User: How does an antibody grip a surface where acidic and basic side chains lie among greasy ones, across both helix and strand? The target is the chaperone NapD from Sutterella, possibly just one domain of it.

Target: MNCSAVLVVARPGRLDAAAEAVAQVEGVFVHQRDEDHDRLICTIEAETEREEVARFNAVSRLEPVLDASLLSHYVGLDADE

Starting Fv: VH: QVQLQESGPGLVAPSQSLSITCTVSGFSLSDYDVNWVRQPPGKGLEWLGMIEDDGDIYYNSALKSRLSISKDNSKSQVFLKMNSLHTDDTARYYCARELFNILAYWGQGTTVTVSS VL: DIVLTQSPASLSASVGETVTITCRASGNVGIKLAWYQQKQGKSPQLLVYYTSLLADGVPSRFSGSGSGTQYSLKINSLQPDDFGSYYCQHSYGNTVTFGGGTKLEIK

Folding the sequences together gives this model.
């Protein structure tokens, strides 16, 4: 299980649309909004690096999203061990 | 382990075309993006373009009219073609695999000399 | 198009010194600023990504920092293996540009 924190920058004035679109991507969760800078703090959860990359790319390619950046990369969080 | 290796013609005449093949191993081209970068002798790095896991292609706008990128997922190969060569296209050409929009894995590069 | 301007273009320093290389962006690149080291005759190697995160195996005497349009790579206690060229690179907003490079030479 991989869990990564991701900073999502919405296109100007598109923060609400970005939050809605990001929330529809499987394994991606919106945690915080920064209205002053049109940004979201999100997490991506995936079983493999390949799935994580696919989900990251899906987020970065959303129409209201200007940029997605990996803030941190965690492995084993909340894993059943 | 992730590996990339470029293979190209070495020497090419001006006005002709070059073709470079990037052969990859340790990952599938259907899962990751690959970028092309060149470096003229004694100079800096110049991004040429990329092909995404889904096959979408992006080019350096200054070179777009002369560049073609393609891939064959089943052969684990990415191809770069450049037409209408000039002597200032002499460079070392690299392919590199992305990881989260970072060029984390690079090939050794192949030198192409454009000379009459 | 965002232009990255590195300074200095070349720098001479002695083993054991601390040096700082800067990268100025013509527009905001967020945290998507990377640094690469290239030794003569070799491929570039990722050193720092996302402004301040060290790539695997990179010694902690390297550090990156910055925000907005101003970014720095700091190398504490230079070692002989650190001499070579350094490039910054951004990938913000699906565009990619490299800085012009900084050549770090032994004094």
């Amino acid at each position: 299980m991989n869990c990564s924190a991701v900073l999502v920058v919405a296109r100007p004035g598109r923060l609400d649309a970005a939050a809605e679109a990001v929330a529809q991507v499987e394994g991606v969760f919106v945690h915080q909004r920064d209205e002053d800078h049109d940004r979201l703090i999100c997490t991506i959860e995936a079983e493999t690096e390949r799935e994580e990359v696919a989900r990251f790319n899906a987020v970065s390619r959303l129409e209201p999203v200007l940029d997605a950046s990996l803030l941190s990369h965690y492995v084993g969080l909340d894993a059943d061990e | 382990q992730v590996q990339l290796q470029e293979s190209g013609p070495g020497l090419v005449a001006p006005s002709q075309s070059l073709s470079i093949t990037c052969t990859v191993s340790g990952f599938s081209l259907s899962d990751y993006d690959v970028n092309w970068v060149r470096q003229p002798p004694g100079k800096g790095l110049e991004w040429l373009g990329m092909i995404e896991d889904d096959g979408d292609i992006y080019y350096n706008s200054a070179l777009k009219s002369r560049l073609s990128i393609s891939k064959d997922n089943s052969k684990s190969q990415v191809f770069l073609k450049m037409n209408s060569l000039h002597t200032d296209d002499t460079a070392r050409y690299y392919c590199a695999r992305e990881l989260f929009n970072i060029l984390a894995y690079w090939g050794q590069g192949t030198t192409v000399t454009v000379s009459s | 198009d965002i232009v990255l301007t590195q300074s200095p273009a070349s720098l001479s320093a002695s083993v054991g010194e601390t040096v700082t290389i800067t990268c100025r962006a013509s527009g905001n690149v967020g945290i998507k600023l990377a640094w690469y080291q290239q030794k003569q005759g070799k491929s570039p190697q990722l050193l720092v990504y996302y402004t301040s995160l060290l790539a695997d195996g990179v010694p902690s005497r390297f550090s990156g920092s910055g925000s907005g349009t101003q970014y720095s790579l700091k190398i504490n206690s230079l070692q002989p293996d650190d001499f070579g060229s350094y490039y910054c690179q951004h990938s913000y907003g699906n565009t990619v540009t490299f800085g012009g490079g900084t050549k770090l030479e032994i004094k």

Expert: It has to repay the cost of stripping water from charged groups while fitting closely against the nonpolar ones. Every structure here, and every verdict on binding, is computed rather than measured. Numbering runs sequentially along each chain, with no antibody scheme.

User: VL Y50, in CDR-L2, rests against target S69 and L70. Does Y50R tighten or loosen binding?

Expert: It loosens it greatly, by the look of the prediction. No reliable pose emerges. A flexible, charged arginine is probably a poor substitute for a flat ring against this strand.

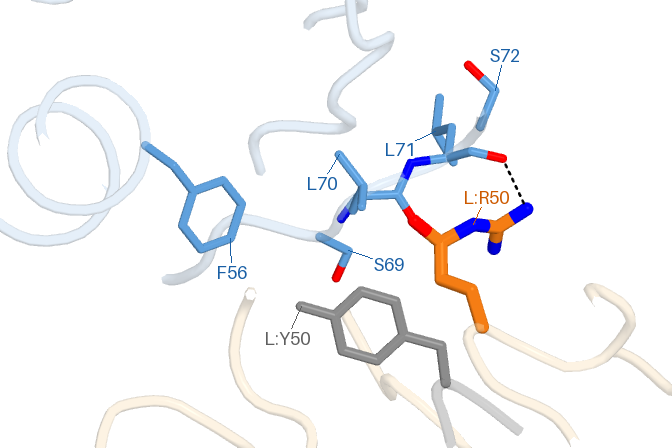
VL Y50R near target F56, S69, L70 and L71, with the old side chain gray, the new one orange and target residues blue. These views use one predicted model apiece and draw its polar contacts as dashes; the text follows the consensus of the predictions, so the two can differ.

User: VH D33, in CDR-H1, forms a salt bridge with target R61. Is D33Y beneficial, detrimental or neutral?

Expert: About neutral, as computed. The tyrosine lies against target N57, and the bridges to R61 from both this position and VH E52 disappear. New packing may offset the lost charge pairing. The starting design stays.

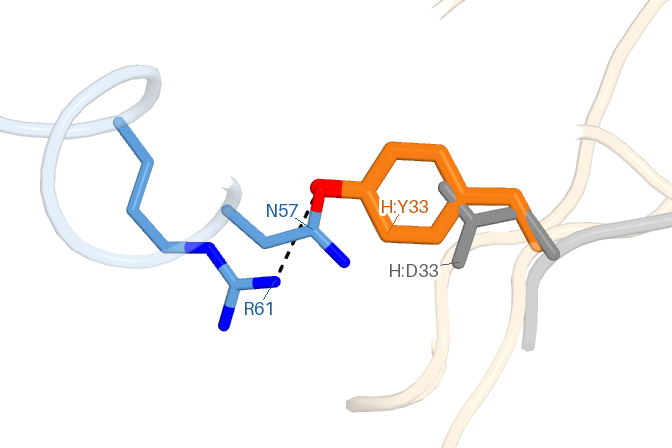
VH D33Y with target N57 and R61.

User: VH D31, in the same loop, leans on target R50. Does D31W sacrifice binding strength?

Expert: Yes, a great deal of predicted strength. The complex cannot be placed with confidence. Perhaps the bulky indole suits this charged stretch of helix less well than a small acid.

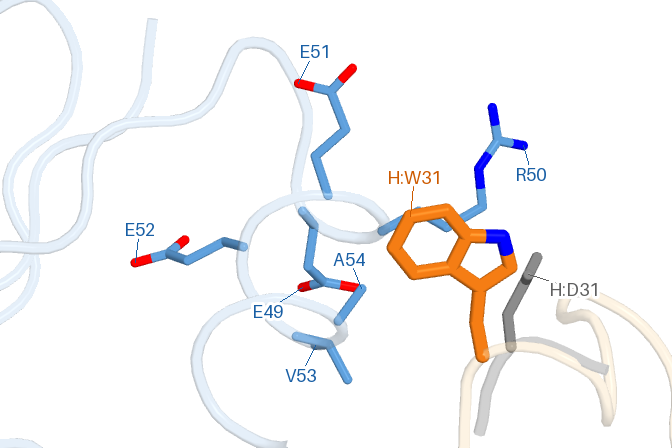
VH D31W laid onto the earlier pose, beside target E49 through A54.

User: VH F100, in CDR-H3, nestles against target E52, V53, F56 and L70. Is binding tighter or looser with F100L?

Expert: Far looser in the model, with no trustworthy pose. Leucine is still greasy, but it probably cannot span the space between helix and strand as the ring does.

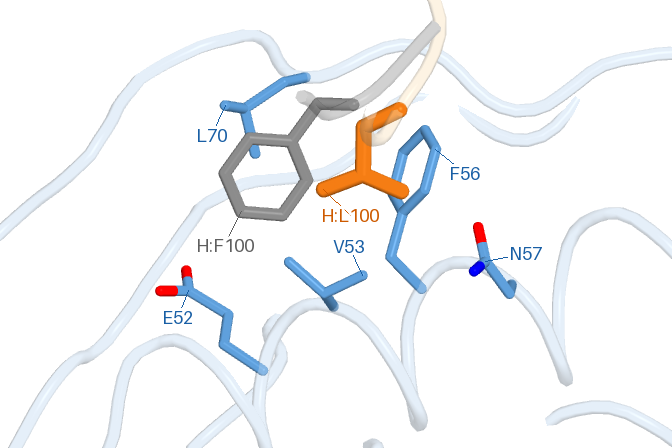
VH F100L superimposed on the earlier pose, with target E52, V53, F56, N57 and L70.

User: And which label fits VH F100H, which puts a different ring in place of that phenylalanine?

Expert: Strongly detrimental, by prediction. The docking is again uncertain. Histidine is smaller and more polar, so aromatic character alone seems insufficient here.

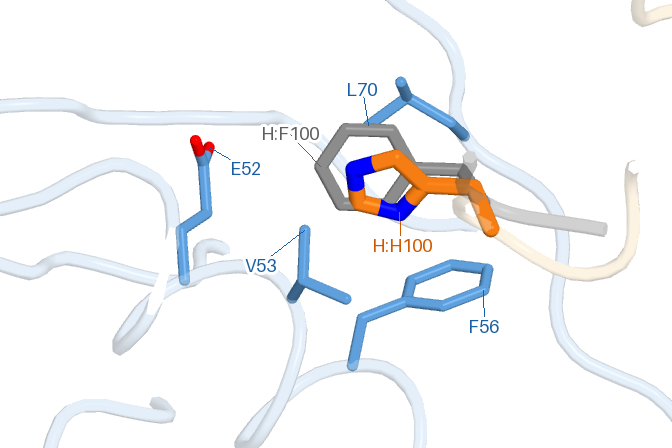
VH F100H with target E52, V53, F56 and L70.

User: VL S91, in CDR-L3, only grazes target D67. Does S91A cost any strength?

Expert: Yes, predicted strength drops. Alanine makes no lasting contact with the target. So faint an original contact hardly explains the loss, though the hydroxyl might help organize the loop.

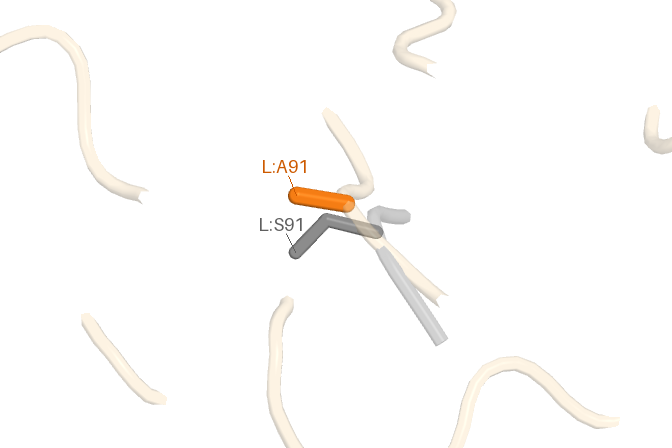
VL S91A, with no target residue near enough to draw.

User: VL I31, in CDR-L1, sits against target S69. Does I31L tighten or loosen the grip?

Expert: It tightens it greatly, the prediction suggests, and this becomes the best design so far. Leucine still meets S69, while VL K32 loses its packing against S69 and VL Y92 its contact with target L66. The contacts do not explain the gain; moving the branch away from the backbone may let the loop settle better.

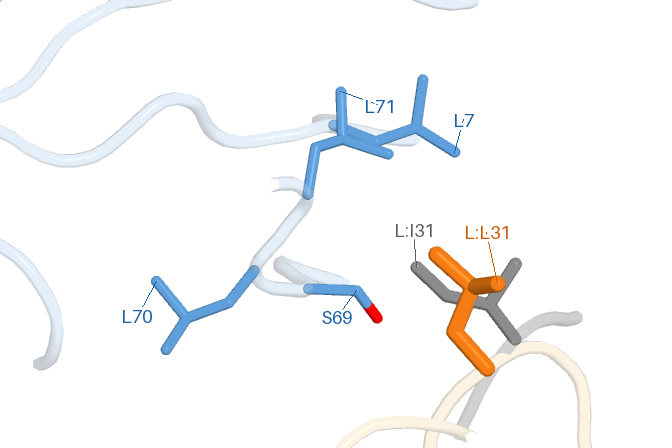
VL I31L with target L7, S69, L70 and L71.

User: With I31L carried forward, VL K32 has a salt bridge to target D67 and a hydrogen bond to the backbone of target A68. How would you label K32N?

Expert: Severely detrimental, as modelled, and no dependable pose remains. Asparagine is short and uncharged, so it presumably cannot replace lysine's charge pairing or its reach.

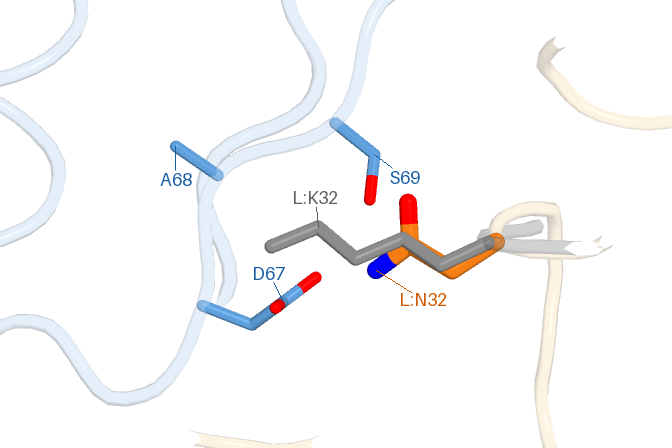
VL K32N laid onto the earlier pose, near target D67, A68 and S69.

User: In the best design so far, VH R97 of CDR-H3 forms a salt bridge with target E49. Does R97I give up strength?

Expert: Yes, a large amount is expected to go. Isoleucine has no steady hold on the target, and VH Y32 loses its hydrogen bond to E49. VH D31 gains a bridge to target R50 and VL K32 regains its packing against target S69, but these apparently cannot make up for leaving E49 without its polar partners.

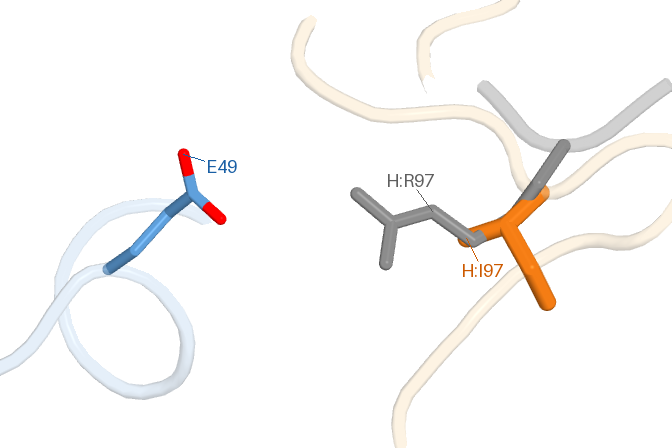
VH R97I with target E49.

User: VH F100 now touches target H73 as well as E52, V53, F56 and L70. Is binding tightened or loosened by F100Y?

Expert: Sharply loosened, going by the prediction, with no convincing pose. The added hydroxyl may be crowded, or buried without a partner. Taken with leucine and histidine, this suggests that both shape and nonpolar character matter.

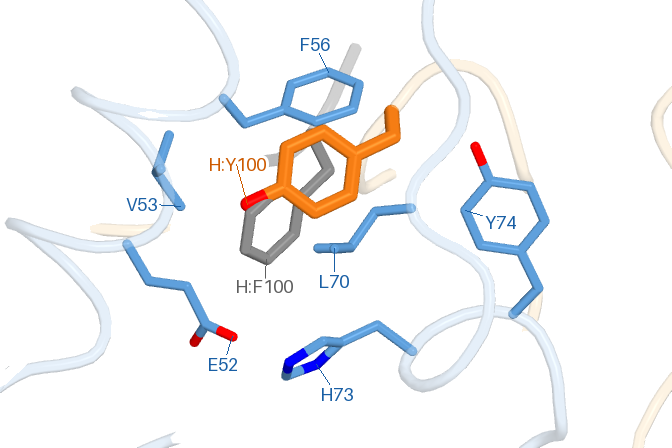
VH F100Y with target E52, V53, F56, L70, H73 and Y74.

User: Back to VL L31, which lies against target S69. Is L31N beneficial, detrimental or neutral?

Expert: Detrimental, in the computed comparison. Yet asparagine hydrogen-bonds to S69 and the backbone of target L70, and VL L53 picks up contact with L70. Those bonds may merely replace bonds to water, so leucine's nonpolar fit seems worth more.

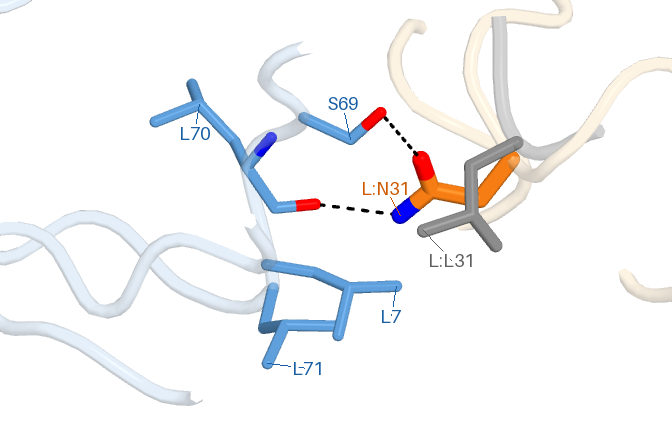
VL L31N with target L7, S69, L70 and L71.

User: VL Y50 still covers target S69 and L70. Does Y50F sacrifice strength?

Expert: Yes, binding is predicted to weaken. The ring now meets target L7, S69 and L71 but leaves L70, and VL L31 loses S69. Elsewhere, VH N101 gains contact with target F56, VL K32 with target S69, and VL G93 a backbone hydrogen bond to target D67. The contacts give no clear reason for the drop, though the hydroxyl may help position the ring.

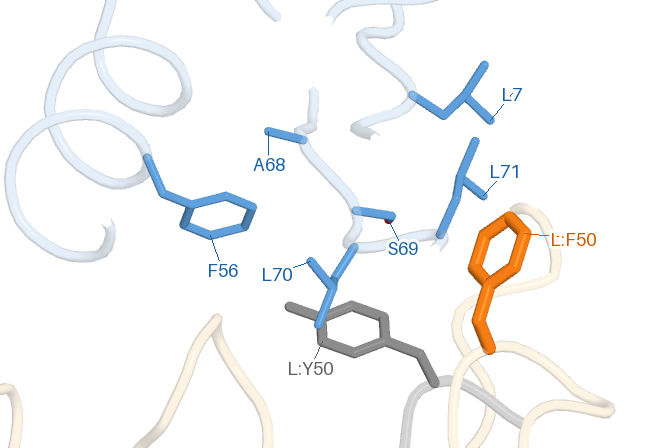
VL Y50F with target L7, F56 and A68 through L71.

User: VH E52, in CDR-H2, is salt-bridged to target R61. Does E52Q tighten or loosen binding?

Expert: It appears to tighten it in the model, making this the best design so far. Glutamine only brushes R61, which still pairs with VH D33, D53 and D54. Removing a charge from that crowded acidic cluster probably eases repulsion and the cost of shedding water.

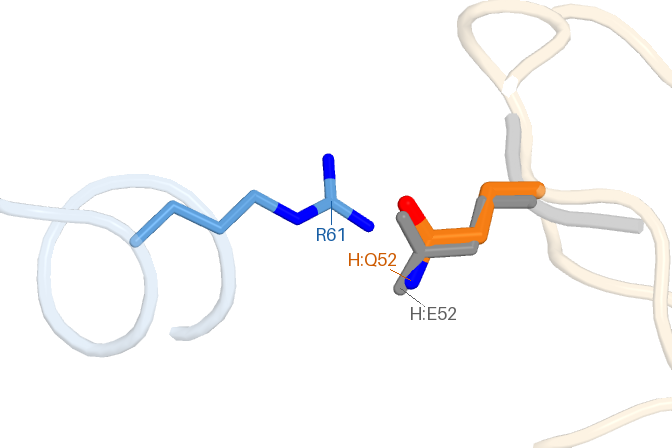
VH E52Q with target R61.

User: Now with VL I31L and VH E52Q in place, VH N101 of CDR-H3 lightly touches target F56 and N57. What label does N101K get?

Expert: Heavily detrimental, by prediction. The lysine brings its positive charge close to target R61, and repulsion is the likely cause.

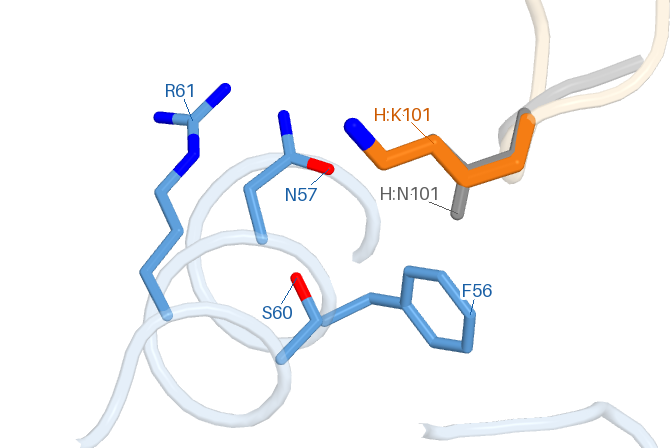
VH N101K with target F56, N57, S60 and R61.

User: VH D31 still rests on target R50. On this background, does D31W sacrifice strength?

Expert: Yes, the modelled strength falls, though less steeply than in the earlier D31W variant. This time tryptophan does lie against R50. Both results suggest that a small acid complements this arginine's surroundings better than a large ring.

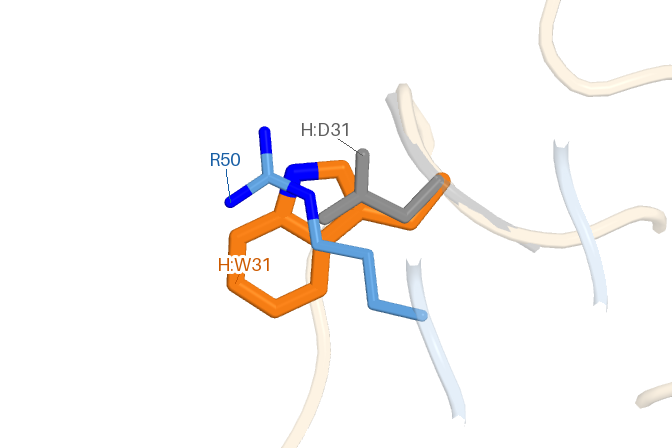
VH D31W with target R50.

User: VH Y32, in CDR-H1, hydrogen-bonds to target E49 and presses on target V53. Is binding tighter or looser with Y32N?

Expert: Much looser, it is predicted, and the pose becomes unreliable. Asparagine can form hydrogen bonds, but it probably lacks the length to reach E49 and the surface to cover V53.

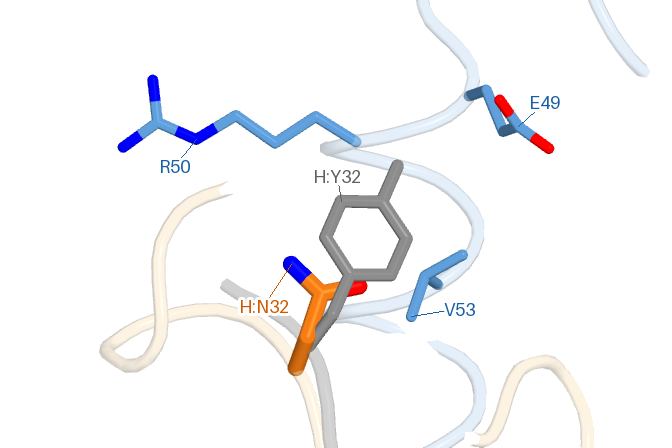
VH Y32N with target E49, R50 and V53.

User: Which design comes out best overall?

Expert: The one carrying VL I31L and VH E52Q. It is predicted to bind far better than the start, with a confidently modelled interface.

Final Fv: VH: QVQLQESGPGLVAPSQSLSITCTVSGFSLSDYDVNWVRQPPGKGLEWLGMIQDDGDIYYNSALKSRLSISKDNSKSQVFLKMNSLHTDDTARYYCARELFNILAYWGQGTTVTVSS VL: DIVLTQSPASLSASVGETVTITCRASGNVGLKLAWYQQKQGKSPQLLVYYTSLLADGVPSRFSGSGSGTQYSLKINSLQPDDFGSYYCQHSYGNTVTFGGGTKLEIK

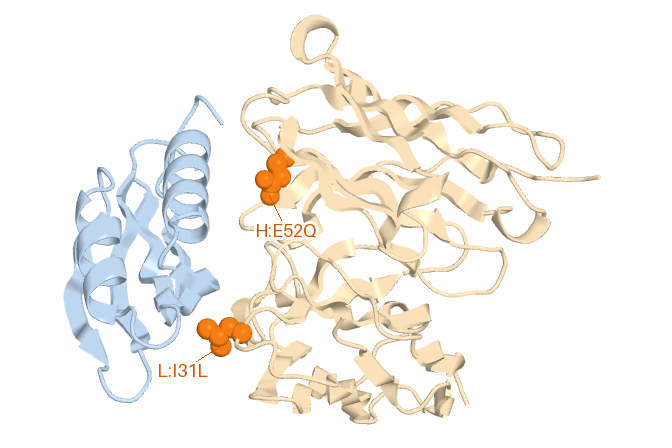
The whole final complex, with the target pale blue, the binder pale orange and the changed side chains as orange spheres.

User: So what does this target want from a binder?

Expert: The predictions favor phenylalanine at VH 100, bridging target V53 and F56 on the helix and L70 on the strand. Along that strand they favor tyrosine at VL 50 and leucine at VL 31, against target S69, with serine kept at VL 91.

Around this center, they favor matched polar partners: VL K32 for target D67 and the A68 backbone, VH R97 and Y32 for target E49, and a small acid at VH 31 beside target R50. Target R61 is best served by a moderately acidic patch, with neutral glutamine at VH 52 and aspartates nearby, although VH 33 tolerates tyrosine.

They disfavor positive charge at VH 101 or VL 50, tryptophan at VH 31, removing the partners of target E49 or D67, and even modest changes to the central aromatic rings. An extra hydrogen bond or salt bridge does not by itself mean better predicted binding.